# Designing a minibinder against an alkyl hydroperoxide reductase domain protein

The target is the alkyl hydroperoxide reductase subunit C/thiol specific antioxidant domain-containing protein from Oceanospirillales.

Target sequence: MSMIGLRQPPAQRISDLPVCGERAPAFPWRNEGPADAVVAFLRHDGCPFAENTVKQLRRWAEDHPHVVVYLVSHGEPGVTGPWLESIGGTGSLQLIQDPSRALYAAWGLGYTRLWHFAGPASLAGVVRLWFRGIRNRSASGTRWQQAGMFLVEDGVITWRHIPASAENFALPPVAISP

Starting binder: QDIFVEEDKELGLYFAVVFEPFGEYDFEIDNAKVHVIPYEEDLSVIAIEGAKGVVYTKEEVREIAEKVLEELQ

Computed backbone of the complex, before any changes:
């Protein structure tokens, strides 16, 4: 067993991180190009911060039924479904499985450093979530994956959240007009 | 051995982190409530709720964490 899990997956070619005002990268999981959507890339299955993201986005999606919300995971496909069911299911969120992390890379999301998930802010976040009943669960995927979330309107990124540390969280603004 | 001590003013808590995969535990040590919280595959967070109105120094927090580690060893 690695003492602190320091081994990263093999290096990948990471695209430039998309900025607001740019056209979104392709949505290869659908037949047409980018559309109005939220695309949320999870850190990893079993992570309390990923669980918090799923739970909050599930609620957000209920309040914004005209917005398609994609949930991208790089965990093992046979594990991701059961994990999501154990935390209350996905509701209207649409799961996209990306075990190779190719989608993460295409959206500019590379690897993080140890401080990202083991620094003081993230450790405090673990405690806060624990008091809310969100527990660390068995992991699938890599602890090193950068999470991110994008709001796409008419094919253009209009908002993004790229956590500076694992606990850092935001929801998309209210926004996509009918 | 690697004990990092922090204060979180928003939670009103002190915590220490250890690179050791303990299970989830609750203790009472020196009138402080202590929670051992698993994190990742190889970390534990020791969250310390002090007695009401008590402010701990970082060294006092470390001492409580060390007592927790002795209990878990």

Every structure and outcome here comes from computational prediction, with no affinity measured.

## Strand 4 and the following loop

What do the binder mutations L13Y, H35Q, E40L and E49Q do?

Prediction: This variant greatly underperforms its parent, the starting binder, in silico. Loop residue E40 forms salt bridges with target R43 and R143 and hydrogen bonds with H44 and N136. Leucine keeps only the packing against target F117 and R143. Losing that polar network is a likely cause, though the other mutations may contribute.

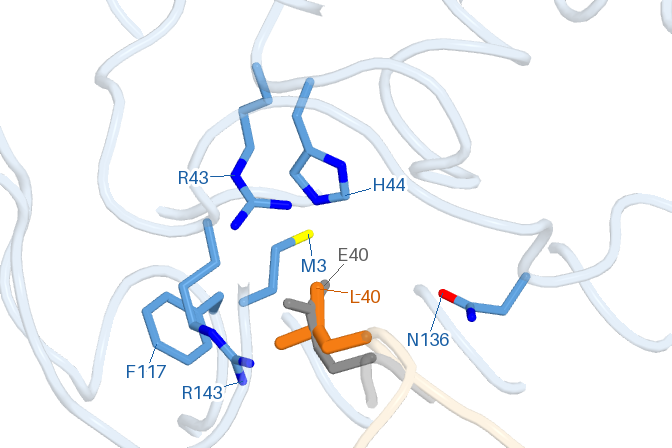
E40L near target R43, H44 and R143, with the old side chain gray, the new one orange and target residues blue. Only one of the repeated predictions is pictured each time, with dashes for its possible hydrogen bonds; a bond that most other predictions lack is treated as absent in the text.

How does the binder fare with E10R, V17Y, Y39F and E40V?

Prediction: The set is predicted to be very harmful. R10 gives up a salt bridge to target R128, and V40 gives up those to R43 and R143. On strand 4, F39 lacks the hydroxyl for bonding to the target's F117 backbone. The binder also shifts position.

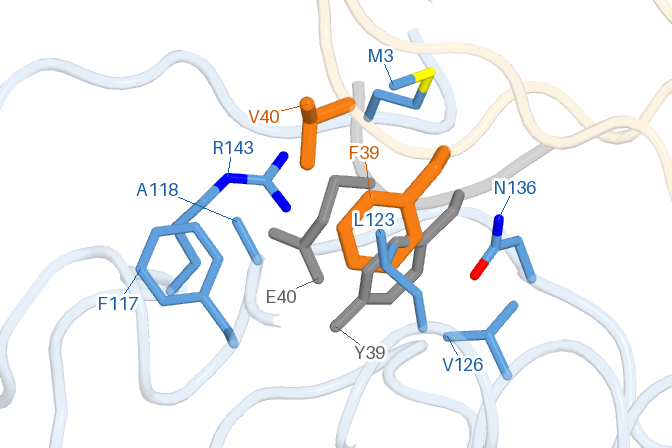
Y39F and E40V near target F117, L123, V126 and R143.

What follows from I37M, Y39R, E40K and E41D?

Prediction: The variant falls far below the parent in silico. It cannot be placed reliably, so its contacts are unknown. Plausibly, R39 suits tyrosine's hydrophobic pocket poorly, while K40 is repelled by the target's arginines.

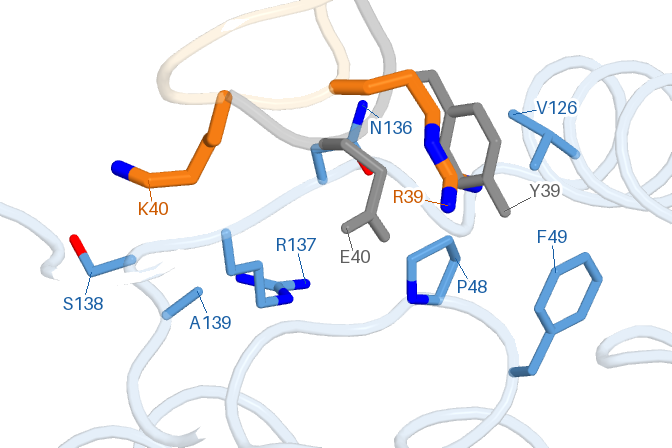
Y39R and E40K with target P48, F49, V126 and N136.

What happens with P38E and E40W?

Prediction: The pair is expected to do substantial harm. Position 38 still only grazes target N136. W40 lies against target L6, F117 and R143, but its bulk apparently cannot replace glutamate's charge pairing.

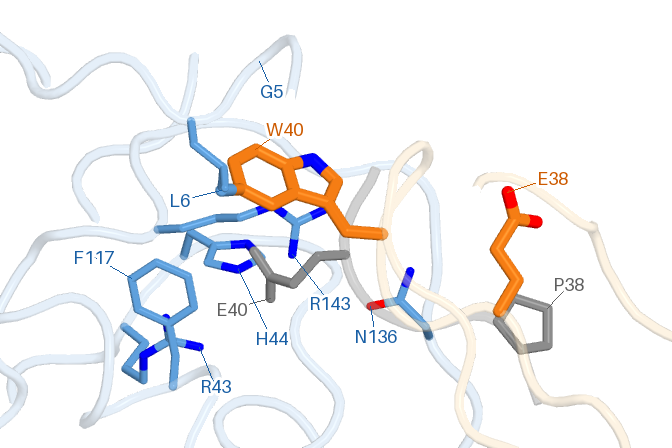
E40W and P38E near target L6, F117, N136 and R143.

How do I37V and Y39N affect the design?

Prediction: It underperforms by a wide margin in silico. V37 keeps target W130 but loses V127. Y39 fills a pocket of target P48, F49, F117, L123 and V126, of which the small, polar N39 reaches only V126. Keeping E40 seems insufficient without this hydrophobic packing.

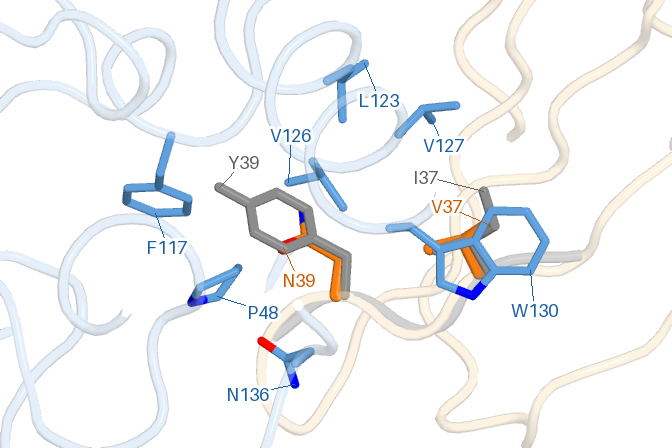
Y39N and I37V near target P48, F117, V126, V127 and W130.

## The sheet face and its flanking loops

What is the effect of F15V with L43M?

Prediction: The variant outperforms the parent in silico and replaces it. On strand 2, V15 keeps target L123 while releasing A124. On strand 5, the flexible M43 reaches target F117, whereas leucine merely brushed A118. Binder E41 and V45 also gain contacts with target A139 and V126, respectively. The sheet may sit more snugly, but neither mutation is tested alone.

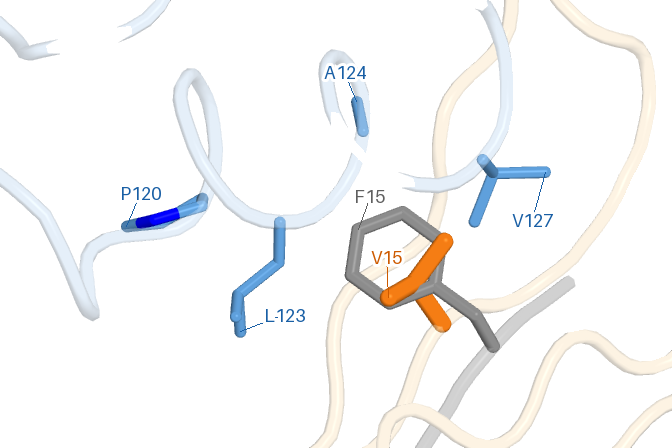
F15V near target P120, L123, A124 and V127.

How do F19I, H35Q and E40Q compare with this parent?

Prediction: They are predicted to be harmful. Position 19 still touches target M3, but Q35 largely loses W130. Q40 retains the packing and the backbone hydrogen bond to target N136, yet forms no salt bridges. Since glutamine is about glutamate's size, this suggests that charge matters.

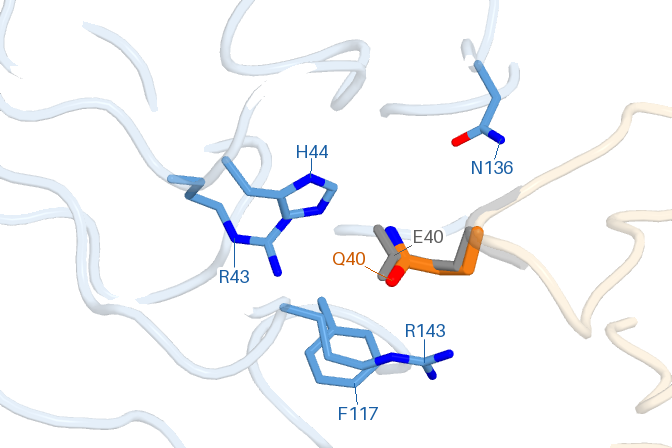
E40Q near target R43, H44, N136 and R143.

What comes of Y39F and E41A?

Prediction: The pair is predicted to be harmless, with no clear gain, so the parent stays. F39 still touches target P48, F49, F117 and V126 without the hydrogen bond, and A41 loses target A139. The ring appears more important than the hydroxyl, so the earlier Y39F variant probably suffers mainly from its other mutations.

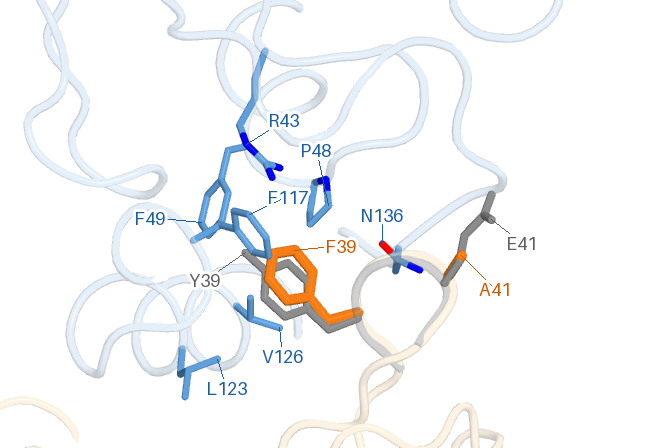
Y39F and E41A near target P48, F49, F117 and V126.

What about Y39W, E40Q and E41L?

Prediction: In silico, this variant underperforms severely. W39 keeps the hydrogen bond to target F117 but loses packing with F117 and L123. L41 gains hydrophobic partners, including target L6 and W144. These apparently cannot offset the salt bridges lost at binder positions 40 and 42, even though Q40 hydrogen-bonds to target R43 and H44.

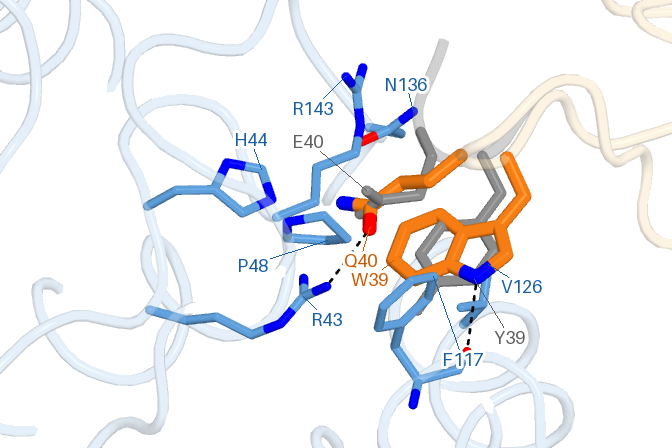
Y39W and E40Q near target R43, H44, P48 and F117.

Where do E24D and E40L leave the binder?

Prediction: It lands far behind the parent in silico. Loop residue E24 hydrogen-bonds to target W130 and pairs with R135, and the shorter aspartate hardly reaches either. L40 again forfeits its salt bridges, so both loops lose polar contacts.

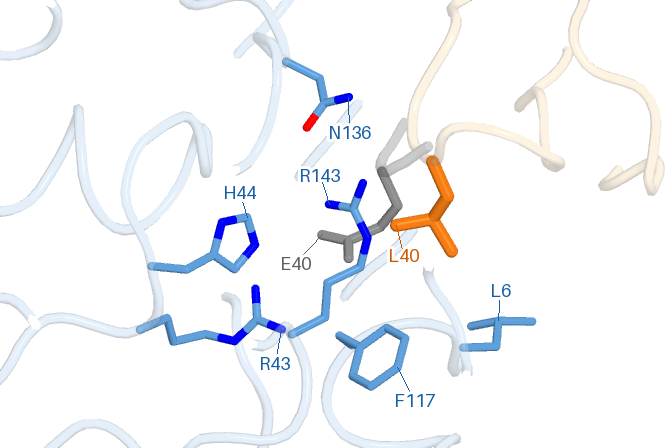
E40L near target R43, H44, F117 and R143.

What results from E6Y, V17G and G50P?

Prediction: The combination is predicted to be helpful and becomes the parent. On strand 1, E6 touches only target P120, while Y6 also covers L123 and A124. An aromatic ring plausibly suits this nonpolar helix better than a carboxylate. G17 nearly loses target L123 and P50 has no lasting contact, though either could help indirectly.

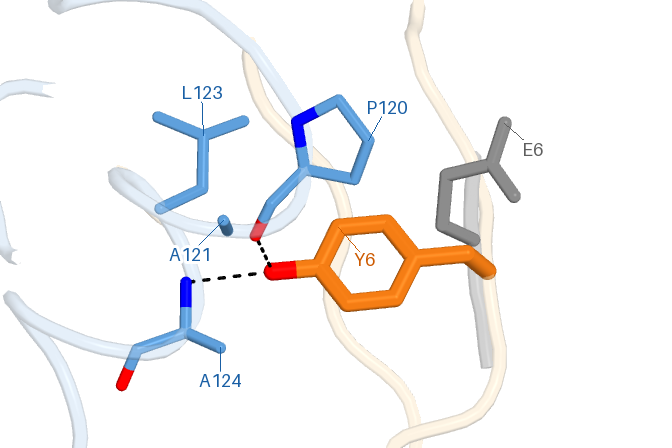
E6Y near target P120, L123 and A124.

## The hydrophobic pocket and the arginine patch

How does the new parent respond to L11Y and Y39G?

Prediction: The predicted harm is large. Y11 keeps target R128 but loses V127. Glycine has no side chain to fill the pocket, and neighboring binder E40 loses its contacts with target F117 and N136. Y39 may therefore also help position the loop.

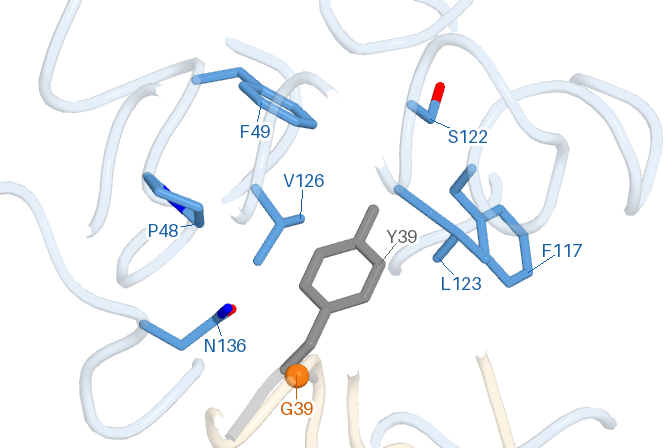
Y39G near target P48, F49, F117 and V126.

What do E10L, E40H and D42A change?

Prediction: They make the binder strongly underperform in silico. Each removes an acid paired with a target arginine: E10 with R128, E40 with R43 and R143, and D42 with R143. H40 does hydrogen-bond to target R143, but the binder shifts, and its D8 also loses target R128.

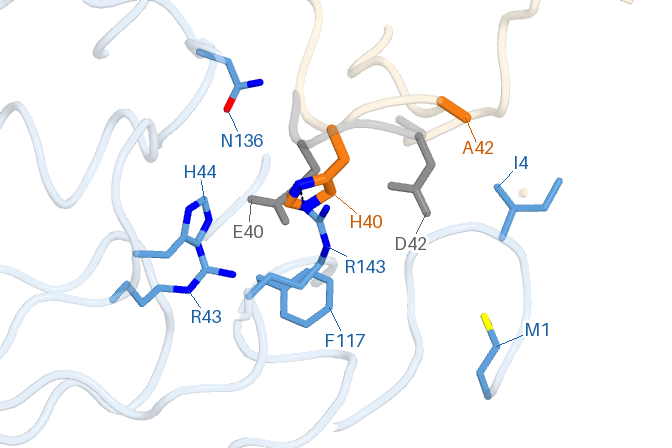
E40H and D42A near target I4, R43, H44 and R143.

How does a variant with F4I, A16G, Y39W and E40R perform?

Prediction: It greatly underperforms in silico. No dependable bound arrangement emerges. Positions 4 and 16 have little target contact in the parent, so suspicion falls on the larger ring at 39 and the positive charge at 40, facing target arginines.

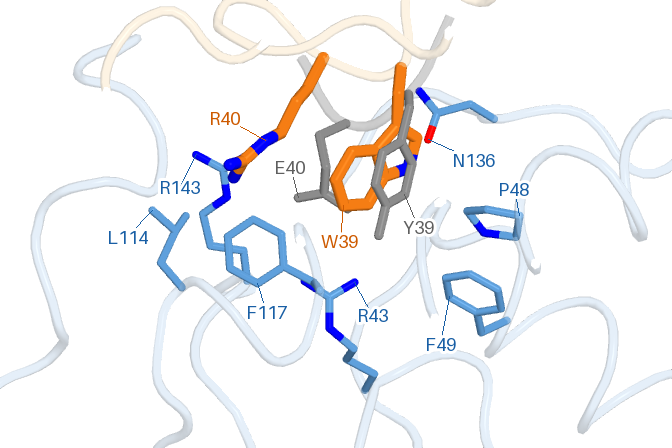
Y39W and E40R, laid onto the parent's pose, with target R43, F49, F117 and R143.

## Strands 2 and 5 and the periphery

What is the outcome of L13R with E24D?

Prediction: These mutations are expected to be harmful. On strand 2, the charged R13 keeps target F131 but loses the nonpolar V127. D24 again falls short of target W130 and R135, suggesting that an acid here needs glutamate's length.

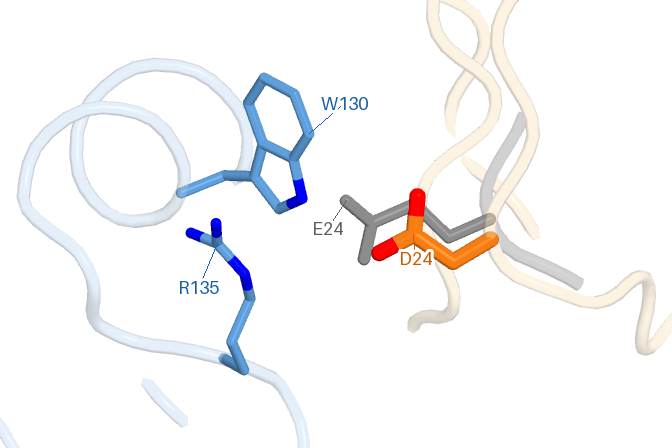
E24D near target W130 and R135.

What if Y39V, D42T and V45F are combined?

Prediction: The result is far below the parent in silico. Its placement is too uncertain to assign contacts. V39 removes the pocket's ring, T42 removes an acid facing target R143, and F45 may crowd target L123 and V126.

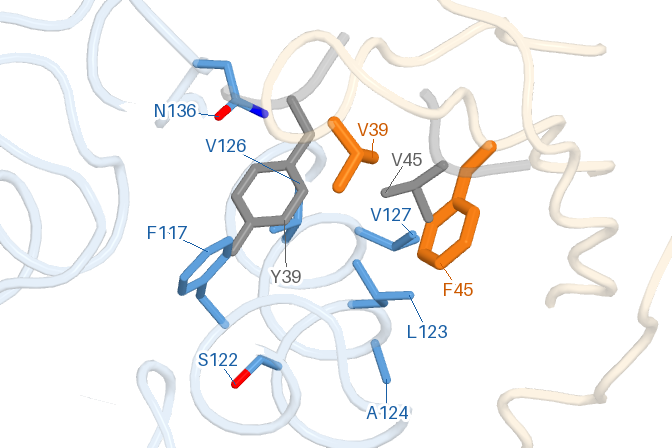
Y39V and V45F with target F117, L123 and V126.

How do F4P, A16V, A51D and E71L fare?

Prediction: This variant outperforms the parent in silico and is kept. V16, like alanine, only skims target L123, and the other mutated positions make no lasting target contact. Binder D26 newly touches target W130, but the contacts do not clearly explain the gain.

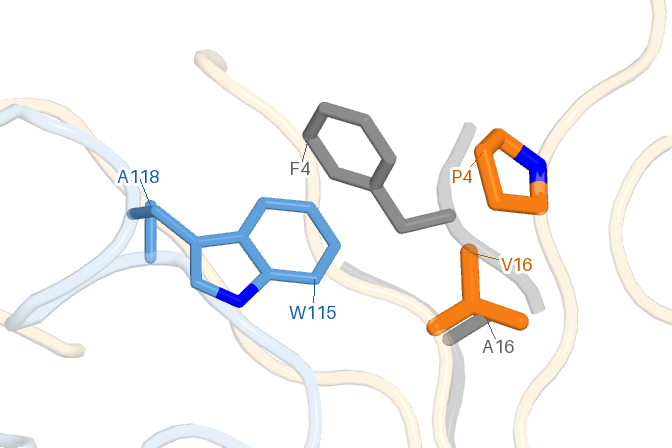
A16V and F4P with target W115 and A118.

## The whole interface

The best design carries F4P, E6Y, F15V, A16V, V17G, L43M, G50P, A51D and E71L. It far outperforms the starting binder in silico, and its interface is modelled with confidence.

Final binder: QDIPVYEDKELGLYVVGVFEPFGEYDFEIDNAKVHVIPYEEDMSVIAIEPDKGVVYTKEEVREIAEKVLELLQ

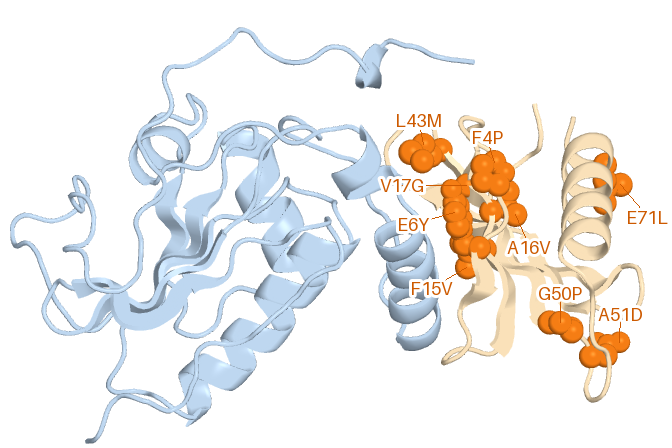
The final complex, with the target pale blue, the binder pale orange and side chains that differ from the start as orange spheres.

The predictions favor an aromatic residue beside an acid at binder positions 39 and 40. Tyrosine or phenylalanine at 39 fills the target pocket around P48, F49, F117 and V126, while glutamate at 40 engages target R43, H44 and R143. Every variant replacing E40 underperforms in silico, though each also carries other mutations.

Around this pair, they favor a largely hydrophobic sheet face, with binder Y6, L13, V15, I37, M43 and V45 against the target's helical surface from F117 to F131. At the rim they favor acids: binder D8 and E10 for target R128, E24 for R135, and D42 for R143.

They disfavor variants with a neutral or positive residue at binder position 40, a small or charged residue or tryptophan at 39, or a shortened acid at 24.